A phenylalanine on a loop of the target, an HNH endonuclease from Bacteroidota, was the landmark of this site. It lay beside a tyrosine, near helices bearing both acidic and hydrophobic side chains. The binder was a nanobody, numbered here sequentially along its chain, as is the target. All structures and outcomes below are computed predictions, and none was checked by experiment.

Target sequence: MRKGISAKLKQQIALRANFRCEYCLLPDKVSFYNFHIDHIRSLKHGGSSEVDNLAYCCPDCNHFKGTDIGSYTIDDELVRFFNPRIELWKDNFEIINGLILSKTDIAKVTEQIFKFNDVDRVIFRIELIKLGLY

Starting nanobody: EVQLVESGGGVVQPGGSLRLSCAASGSIFIIRVMAWYRQAPGKQRELVALILGGDITESADSVKGRFTISRVNAKDTVYLQMNSLRPEDTALYYCYMRILRSDGTAVYWGQGTLVTVSS

The two are predicted to dock like this:
Amino acid sequence: MRKGISAKLKQQIALRANFRCEYCLLPDKVSFYNFHIDHIRSLKHGGSSEVDNLAYCCPDCNHFKGTDIGSYTIDDELVRFFNPRIELWKDNFEIINGLILSKTDIAKVTEQIFKFNDVDRVIFRIELIKLGLY
Amino acid sequence: EVQLVESGGGVVQPGGSLRLSCAASGSIFIIRVMAWYRQAPGKQRELVALILGGDITESADSVKGRFTISRVNAKDTVYLQMNSLRPEDTALYYCYMRILRSDGTAVYWGQGTLVTVSS
Repeated sequence: MRKGISAKLKQQIALRANFRCEYCLLPDKVSFYNFHIDHIRSLKHGGSSEVDNLAYCCPDCNHFKGTDIGSYTIDDELVRFFNPRIELWKDNFEIINGLILSKTDIAKVTEQIFKFNDVDRVIFRIELIKLGLY
Repeated sequence: EVQLVESGGGVVQPGGSLRLSCAASGSIFIIRVMAWYRQAPGKQRELVALILGGDITESADSVKGRFTISRVNAKDTVYLQMNSLRPEDTALYYCYMRILRSDGTAVYWGQGTLVTVSS
């Protein structure tokens, strides 16, 4: 049985992520709360605790992702979520005035389930952009 | 439900100091922003100072160098240290937080605490 993720490993994951959520790019320094280490393929779905299955994750993204690993497009195709270990963020997403716009089906199902563009999250990113923090 | 409880207001002479505090209680998922606003008689409510995580702060120009917003290792409590108080700082001071709950985001205001600066 594997134990939880060590403090040293958490620090390595945070450094690898440049201290930003690897899903929505929120810097951890603007959060009152510690960021999470997310199992990209959740343990419920047989994911490992190895570094190639781990992501640095803000409280919002962690909450909305839960144990999910994908969702359905409008055309009823099952699509997995964005995986920061194997995909480039810039190939899937674009930031415009606080909105995170999706360029691919993977990005779209991720954006919708993770609720990147809920009104308060967009407003917050706009505020951070004004302060030079996003 | 979320409640903000303020304290620390009062009457003080010009040049004096006061420390306001505000504690949030209730069903909180994520606090986005903590801030202090004030409203003088006959004036619109104005931002005094705000704080984000990592102790990132902004203050109104009228209070810079005199007022400091802070928190002390408690993510649900915010302070406003007010130094070198002037009669024009007389106002009702409101705690403000923007808080995400499981059912969405809301803005919360405290009841206000009166600060009177008089000679």

In the starting model, the nanobody's Ile31, Met34 and framework Arg71 gathered around that phenylalanine, target Phe32. CDR1 also reached target Asp60 and Asp120, CDR2 lay along target Lys29, Leu131 and Leu133, and CDR3 met target Asp120 and Glu127. Each mutant was built on the current lead, the best design up to that point.

The mutant with glutamate 58 to lysine in CDR2 and arginine 98 to tyrosine in CDR3 was predicted to be far less able to bind the target. Glu58 had rested against target Leu131, and Arg98 had formed a salt bridge with target Glu127. The mutant could not be placed reliably on the target, so there were no new contacts to show which mutation was responsible. The starting design remained the current lead.

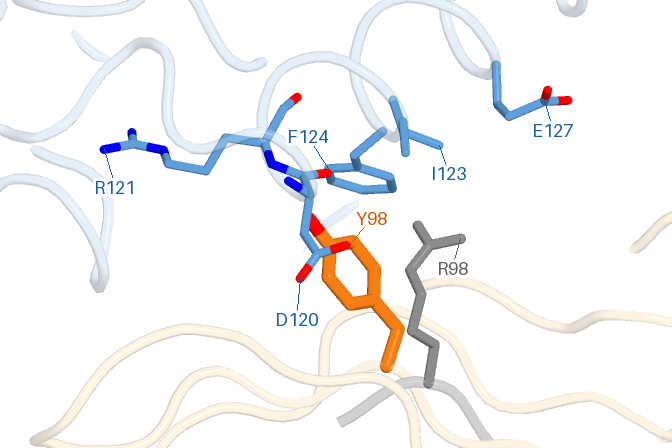
Arginine 98 to tyrosine, with the old side chain in gray, the new one in orange, and target residues including Asp120, Ile123 and Glu127 in blue. These views use one predicted model apiece and draw its polar contacts as dashes; a bond that most other predictions lack is treated as absent in the text.

With valine 33 to glutamate in CDR1 and leucine 100 to lysine in CDR3, the modelled binder engaged the target more strongly than the current lead did. Leu100 had only grazed target Asp60 and Asp120, whereas Lys100 lay against target Phe64 and formed a salt bridge with Asp118. Glu33 gave up valine's packing on target Phe124 and sat near the like charge of Glu127, while binder Gly53 gained a backbone hydrogen bond with target Val30. A positive charge in an acidic patch was a plausible source of the gain, though neither mutation was tested alone. Both were carried forward.

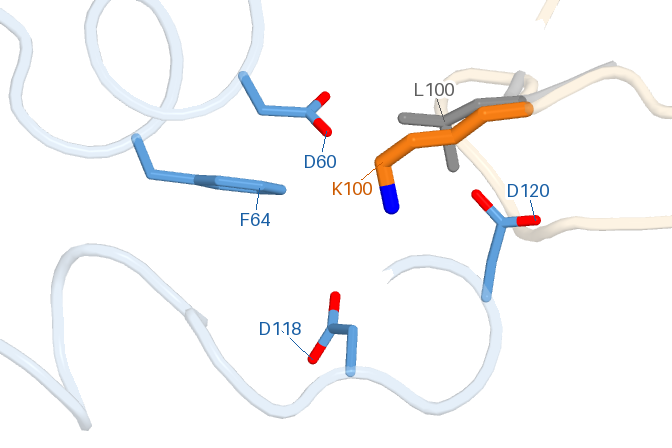
Leucine 100 to lysine, with target Asp60, Phe64, Asp118 and Asp120.

When CDR1 took isoleucine 30 to glycine and arginine 32 to glutamate, predicted binding went down sharply. Ile30 had covered target Tyr33, Pro59 and Asp60, but glycine scarcely reached the tyrosine. Arg32 had paired with target Asp60 and Asp120, and glutamate instead put a negative charge beside Asp60. Binder Phe29, Met34 and Ile56 also lost packing. Repulsion and the missing hydrophobic surface probably both contributed, and the mutant was dropped.

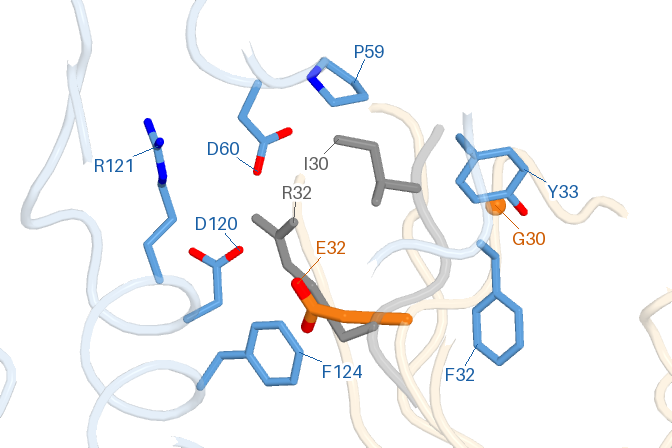
Arginine 32 to glutamate and isoleucine 30 to glycine, with target Tyr33, Pro59, Asp60 and Asp120.

Methionine 34 to tryptophan in CDR1, together with leucine 52 to tryptophan in CDR2, was expected to impair binding severely. Met34 had leaned on target Phe32, and Leu52 had sat at the edge of a hydrophobic patch including target Val30, Phe124 and Leu128. No dependable bound arrangement emerged. The tryptophans may have been too bulky for the space, despite the greasy surroundings, and neither was kept.

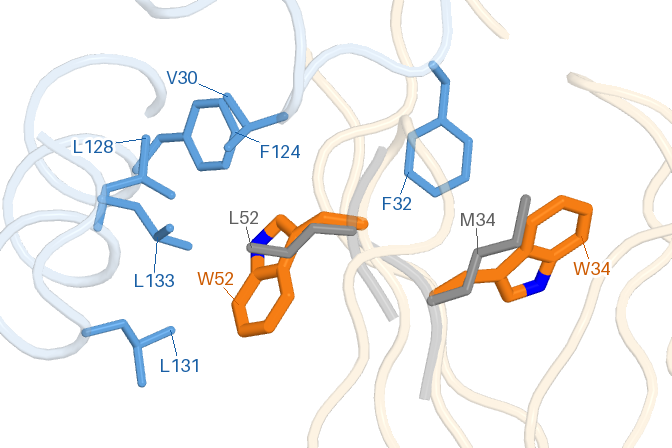
Leucine 52 to tryptophan and methionine 34 to tryptophan, with target Val30, Phe32, Phe124 and Leu128.

Introduced into the current lead, isoleucine 30 to tyrosine in CDR1 and glycine 53 to histidine in CDR2 produced a large predicted loss in binding. Ile30 had fitted against target Tyr33 and Pro59, and Gly53 had bonded to target Val30, backbone to backbone. So close an approach may leave little room for a ring, but the mutant's position was too uncertain to confirm this. The lead was unchanged.

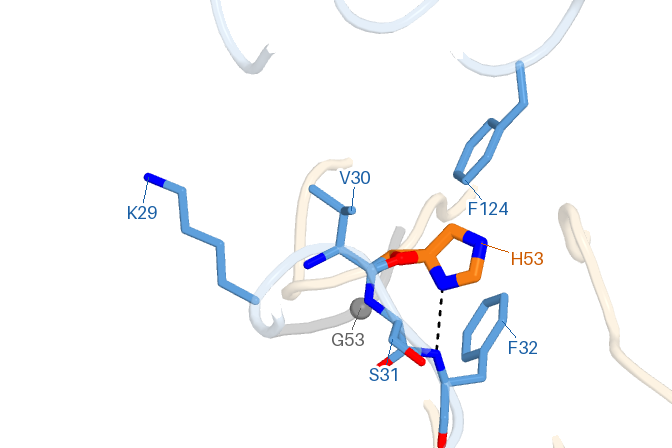
Glycine 53 to histidine, with target Lys29, Val30, Ser31 and Phe32.

Glutamate 33 to alanine in CDR1 and valine 107 to proline in CDR3 were predicted to leave the binder much less able to bind. Alanine removed the like charge near target Glu127 but only brushed target Phe32, and binder Arg32 lost its packing on target Asp120. Position 107 made no lasting contact before or after. These small shifts did not explain so large a loss, although proline might have strained the loop. The pair was discarded.

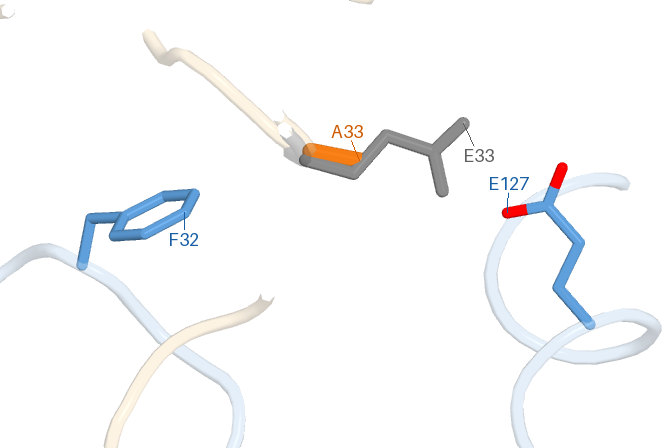
Glutamate 33 to alanine, with target Phe32 and Glu127.

The mutant carrying glutamate 33 to methionine in CDR1 and isoleucine 51 to valine in CDR2 was computed to engage the target about as strongly as the current lead. Met33 lightly touched target Phe32 and Glu127, and position 51 stayed at the fringe of that phenylalanine. At target Asp120, binder Lys100 gained a salt bridge while Arg32 lost packing. A negative charge at position 33 therefore seemed dispensable, but the lead stayed as it was.

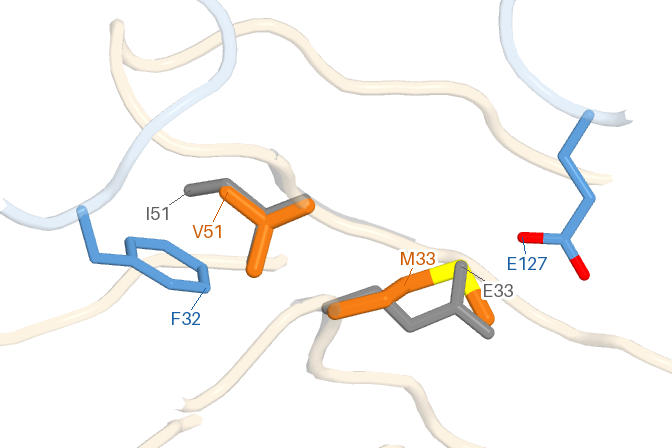
Glutamate 33 to methionine and isoleucine 51 to valine, with target Phe32 and Glu127.

With arginine 98 to tyrosine and alanine 106 to glycine, both in CDR3, predicted binding went up. Position 98 traded its salt bridge to target Glu127 for packing against Asp120 and Ile123. Binder Lys100 again gained a salt bridge to target Asp120 as Arg32 lost packing there, and position 106 had no steady contact either way. The ring appeared to suit this helical face, though glycine may have helped by loosening the loop. Since Tyr98 was tolerated here, suspicion for the earlier loss shifted toward binder Lys58. Both mutations joined the lead.

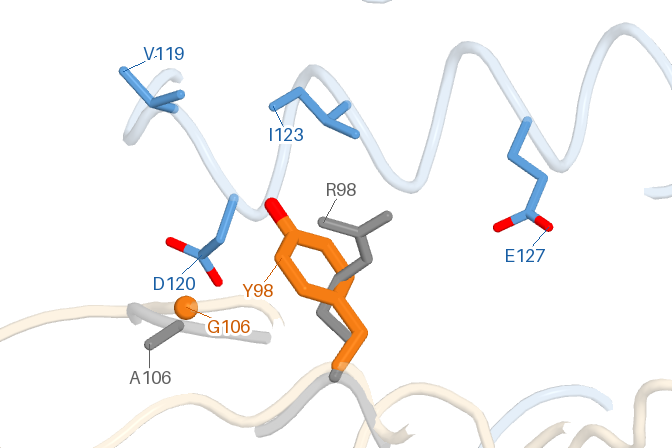
Arginine 98 to tyrosine and alanine 106 to glycine, with target Val119, Asp120, Ile123 and Glu127.

Arginine 32 to asparagine in CDR1, combined with arginine 101 to glycine in CDR3, greatly impaired modelled binding. Asn32 still touched target Phe124 but lacked arginine's salt bridges to Asp60 and Asp120. Position 101 had no stable contact in either form, yet neighbouring Lys100 came away from target Phe64 and Asp118. The grip on the acidic patch apparently weakened from both loops, and the mutant was set aside.

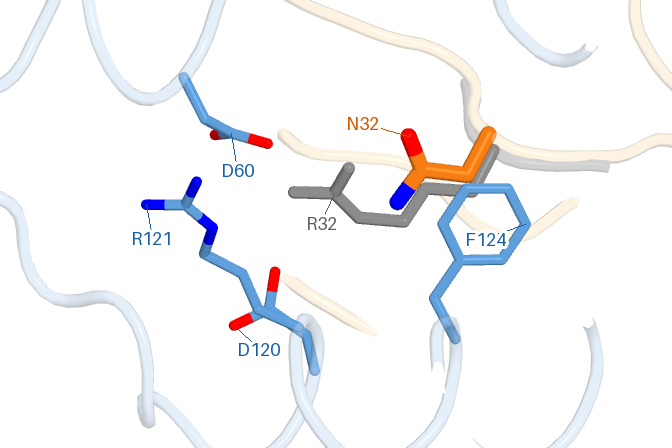
Arginine 32 to asparagine, with target Asp60, Asp120, Arg121 and Phe124.

Placed in the current lead, arginine 32 to asparagine in CDR1 and threonine 105 to leucine in CDR3 produced a steep loss in computed binding. Leu105 lay on target Asp120 as threonine had, while position 32 again surrendered its salt bridges and binder Ile56 left target Leu133. The shared mutation suggested that asparagine was a poor substitute for Arg32 in this background. Neither change was retained.

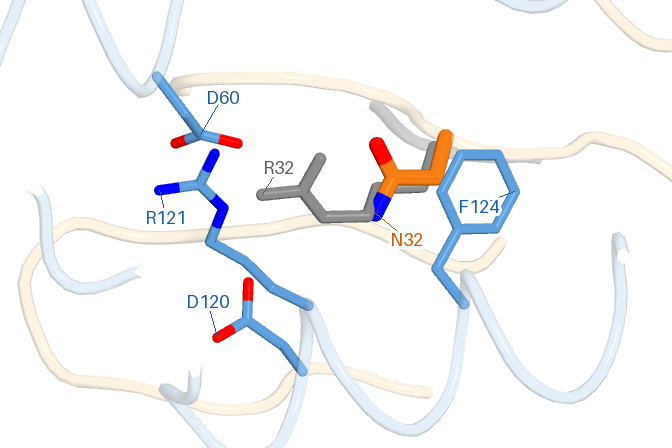
Arginine 32 to asparagine, shown among target Asp60, Asp120, Arg121 and Phe124.

The CDR1 mutant with isoleucine 30 to phenylalanine and arginine 32 to phenylalanine was expected to be far less able to bind. The ring at position 30 kept contact with target Tyr33 but lost Pro59 and Asp60. The ring at position 32 lay against target Asp120 and Phe124 with no charge to offer, and binder Lys100 slipped off target Phe64. Aromatic packing seemingly could not replace polar bonding to the aspartates, and the lead stood.

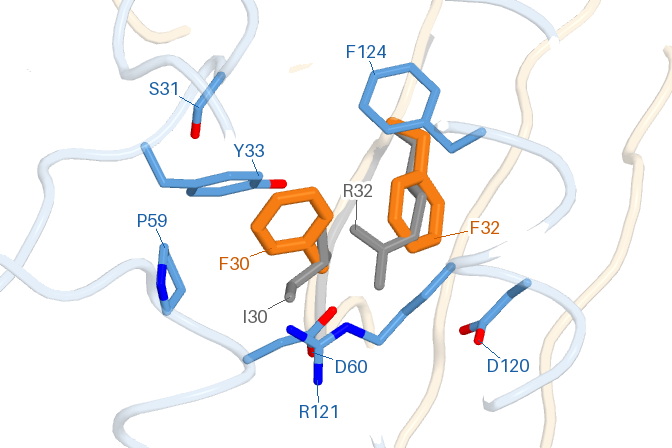
Arginine 32 to phenylalanine and isoleucine 30 to phenylalanine, with target Tyr33, Pro59, Asp60, Asp120 and Phe124.

Given glutamate 33 to asparagine in CDR1 and lysine 100 to leucine in CDR3, the modelled binder engaged the target much less strongly than the current lead did. Asn33 gained a hydrogen bond to target Glu127. However, Lys100 had paired with target Asp60, Asp118 and Asp120 and rested on Phe64, whereas leucine only skimmed Asp60. Binder Ile30 and Tyr98 also lost some packing. The new hydrogen bond probably fell short of repaying these losses, and the pair was rejected.

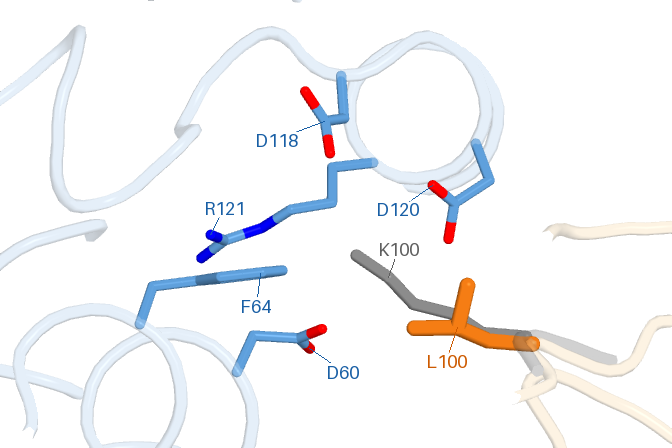
Lysine 100 to leucine, with target Asp60, Phe64, Asp118 and Asp120.

With arginine 32 to asparagine in CDR1 and lysine 100 to leucine in CDR3, predicted binding rose. The salt bridges from both positions disappeared, but Asn32 now hydrogen-bonded to target Asp60, and Leu100 settled against target Asp60, His63 and Phe64. Binder Glu33, Ile56 and Tyr98 gained packing on target Phe124, Val30 and Arg121, respectively. In exchange, binder Ile30 left target Asp60, Tyr98 left target Ile123, and Gly54 lost its backbone bond to target Lys29.

Each mutation had fared badly with other partners, which suggested that the positions were coupled. Both faced target Asp60, so shortening residue 32 may have given leucine room to pack, while also removing a positive charge near target Arg121. This mutant became the current lead.

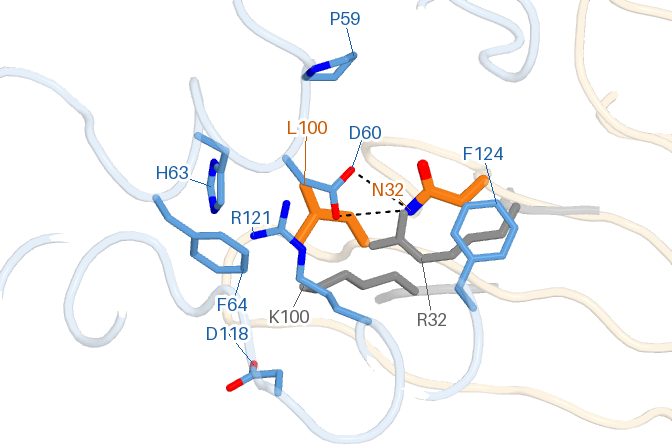
Lysine 100 to leucine and arginine 32 to asparagine, with target Asp60, His63, Phe64, Arg121 and Phe124.

Isoleucine 31 to tyrosine in CDR1 and glycine 53 to tryptophan in CDR2 were predicted to impair binding heavily. Both original residues had made backbone hydrogen bonds, Ile31 to target Tyr33 and Gly53 to target Val30. The mutant had no trustworthy placement, perhaps because large rings held the chains too far apart. It was not taken further.

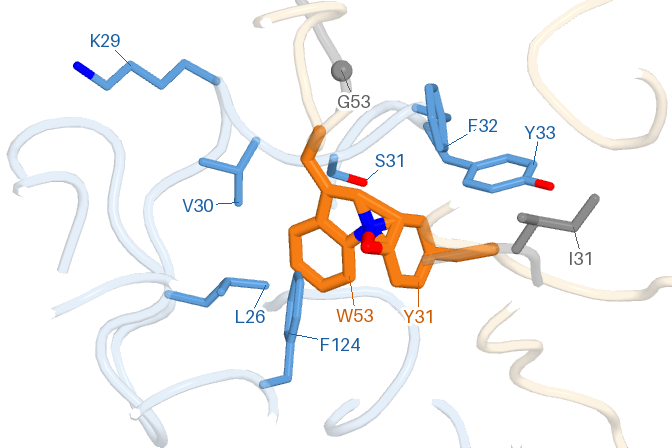
Glycine 53 to tryptophan and isoleucine 31 to tyrosine, laid onto the earlier design's pose, with target Val30, Ser31, Phe32 and Tyr33.

Added to the current lead, isoleucine 30 to phenylalanine in CDR1 and valine 107 to proline in CDR3 produced a loss in expected binding. Phe30 preserved the packing on target Tyr33 and Pro59, Pro107 preserved that on target Asp120, and binder Thr105 even gained target Phe64. The contacts did not account for the decline, and the lead was retained.

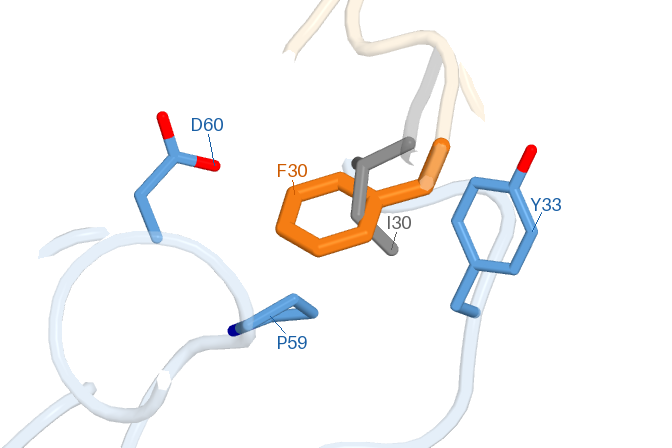
Isoleucine 30 to phenylalanine, with target Tyr33, Pro59 and Asp60.

Glycine 54 to aspartate in CDR2 and tyrosine 98 to serine in CDR3 were computed to leave the binder far less able to bind. Gly54 had been just within reach of target Lys29 and Ser31, while Tyr98 had spread across target Asp120, Arg121 and Phe124. Serine was probably too small to cover that surface, and aspartate may have disturbed CDR2, but no reliable complex was available to distinguish these causes. Both were dropped.

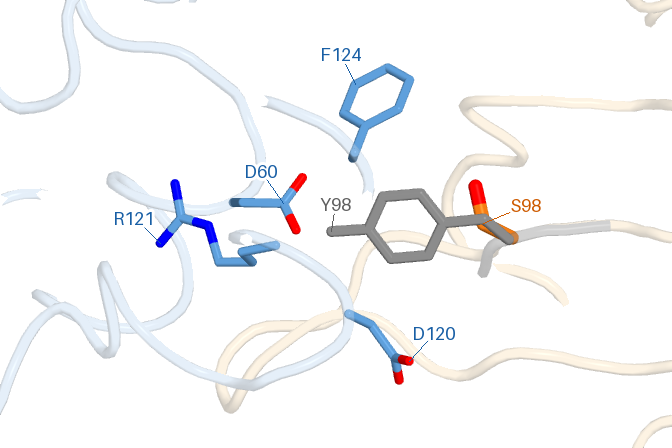
Tyrosine 98 to serine, laid onto the earlier design's pose, with target Asp60, Asp120, Arg121 and Phe124.

The mutant with glutamate 33 to leucine in CDR1 and leucine 100 to glycine in CDR3 was predicted to engage the target much less strongly than the current lead. Leu33 kept the contact with target Phe124, which binder Asn32 now also touched. Gly100, however, lost leucine's packing on target Asp60, His63 and Phe64 and only brushed Asp120. Uncovering that patch was the likelier cause, though it was not isolated, and the lead was unchanged.

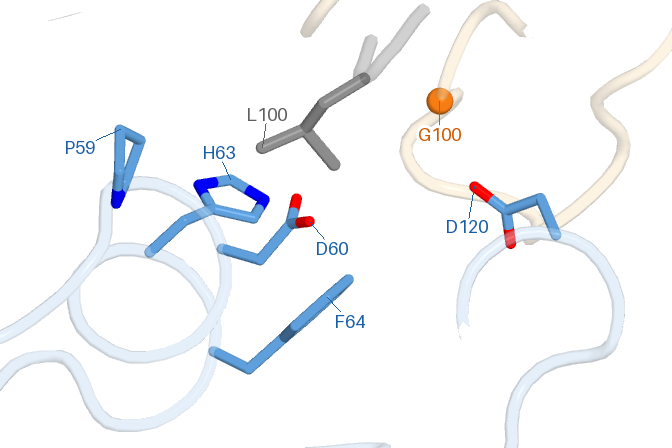
Leucine 100 to glycine, with target Asp60, His63, Phe64 and Asp120.

The best design overall was the lead that paired Asn32 with Leu100, and it was predicted to bind far better than the starting nanobody. It carried arginine 32 to asparagine, valine 33 to glutamate, arginine 98 to tyrosine and alanine 106 to glycine, with position 100 back at its original leucine.

Final nanobody: EVQLVESGGGVVQPGGSLRLSCAASGSIFIINEMAWYRQAPGKQRELVALILGGDITESADSVKGRFTISRVNAKDTVYLQMNSLRPEDTALYYCYMYILRSDGTGVYWGQGTLVTVSS

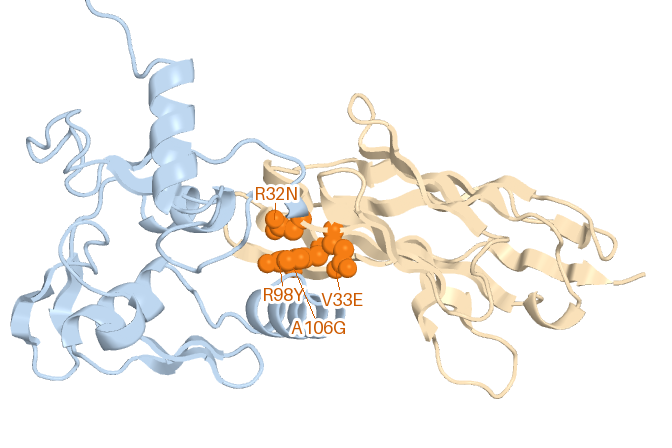
The whole final complex, with the target in pale blue, the binder in pale orange, and side chains that differ from the start as orange spheres.

Along the target stretch from Lys29 to Tyr33, the predictions favored a close backbone fit through binder Ile31 and Gly53, supported by medium-sized hydrophobic side chains at binder positions 30, 34, 52 and 56. Across target Asp120, Arg121 and Phe124 they favored a broad ring, supplied by binder Tyr98. Around target Asp60 they favored choosing binder positions 32 and 100 together. Arginine with lysine served through salt bridges, but a short hydrogen-bonding asparagine, paired with a leucine on target His63 and Phe64, did better. Binder position 33 accommodated glutamate or methionine.

Because mutations came in pairs, the warnings apply most firmly to those combinations. The predictions disfavored mutants that put bulky rings at binder positions 30, 31, 32, 34, 52 or 53, an acid at 32 or 54, lysine at 58 or proline at 107. They also disfavored those that shrank positions 30, 98 or 100 to very small residues, or changed only one member of the Arg32 and Lys100 pair.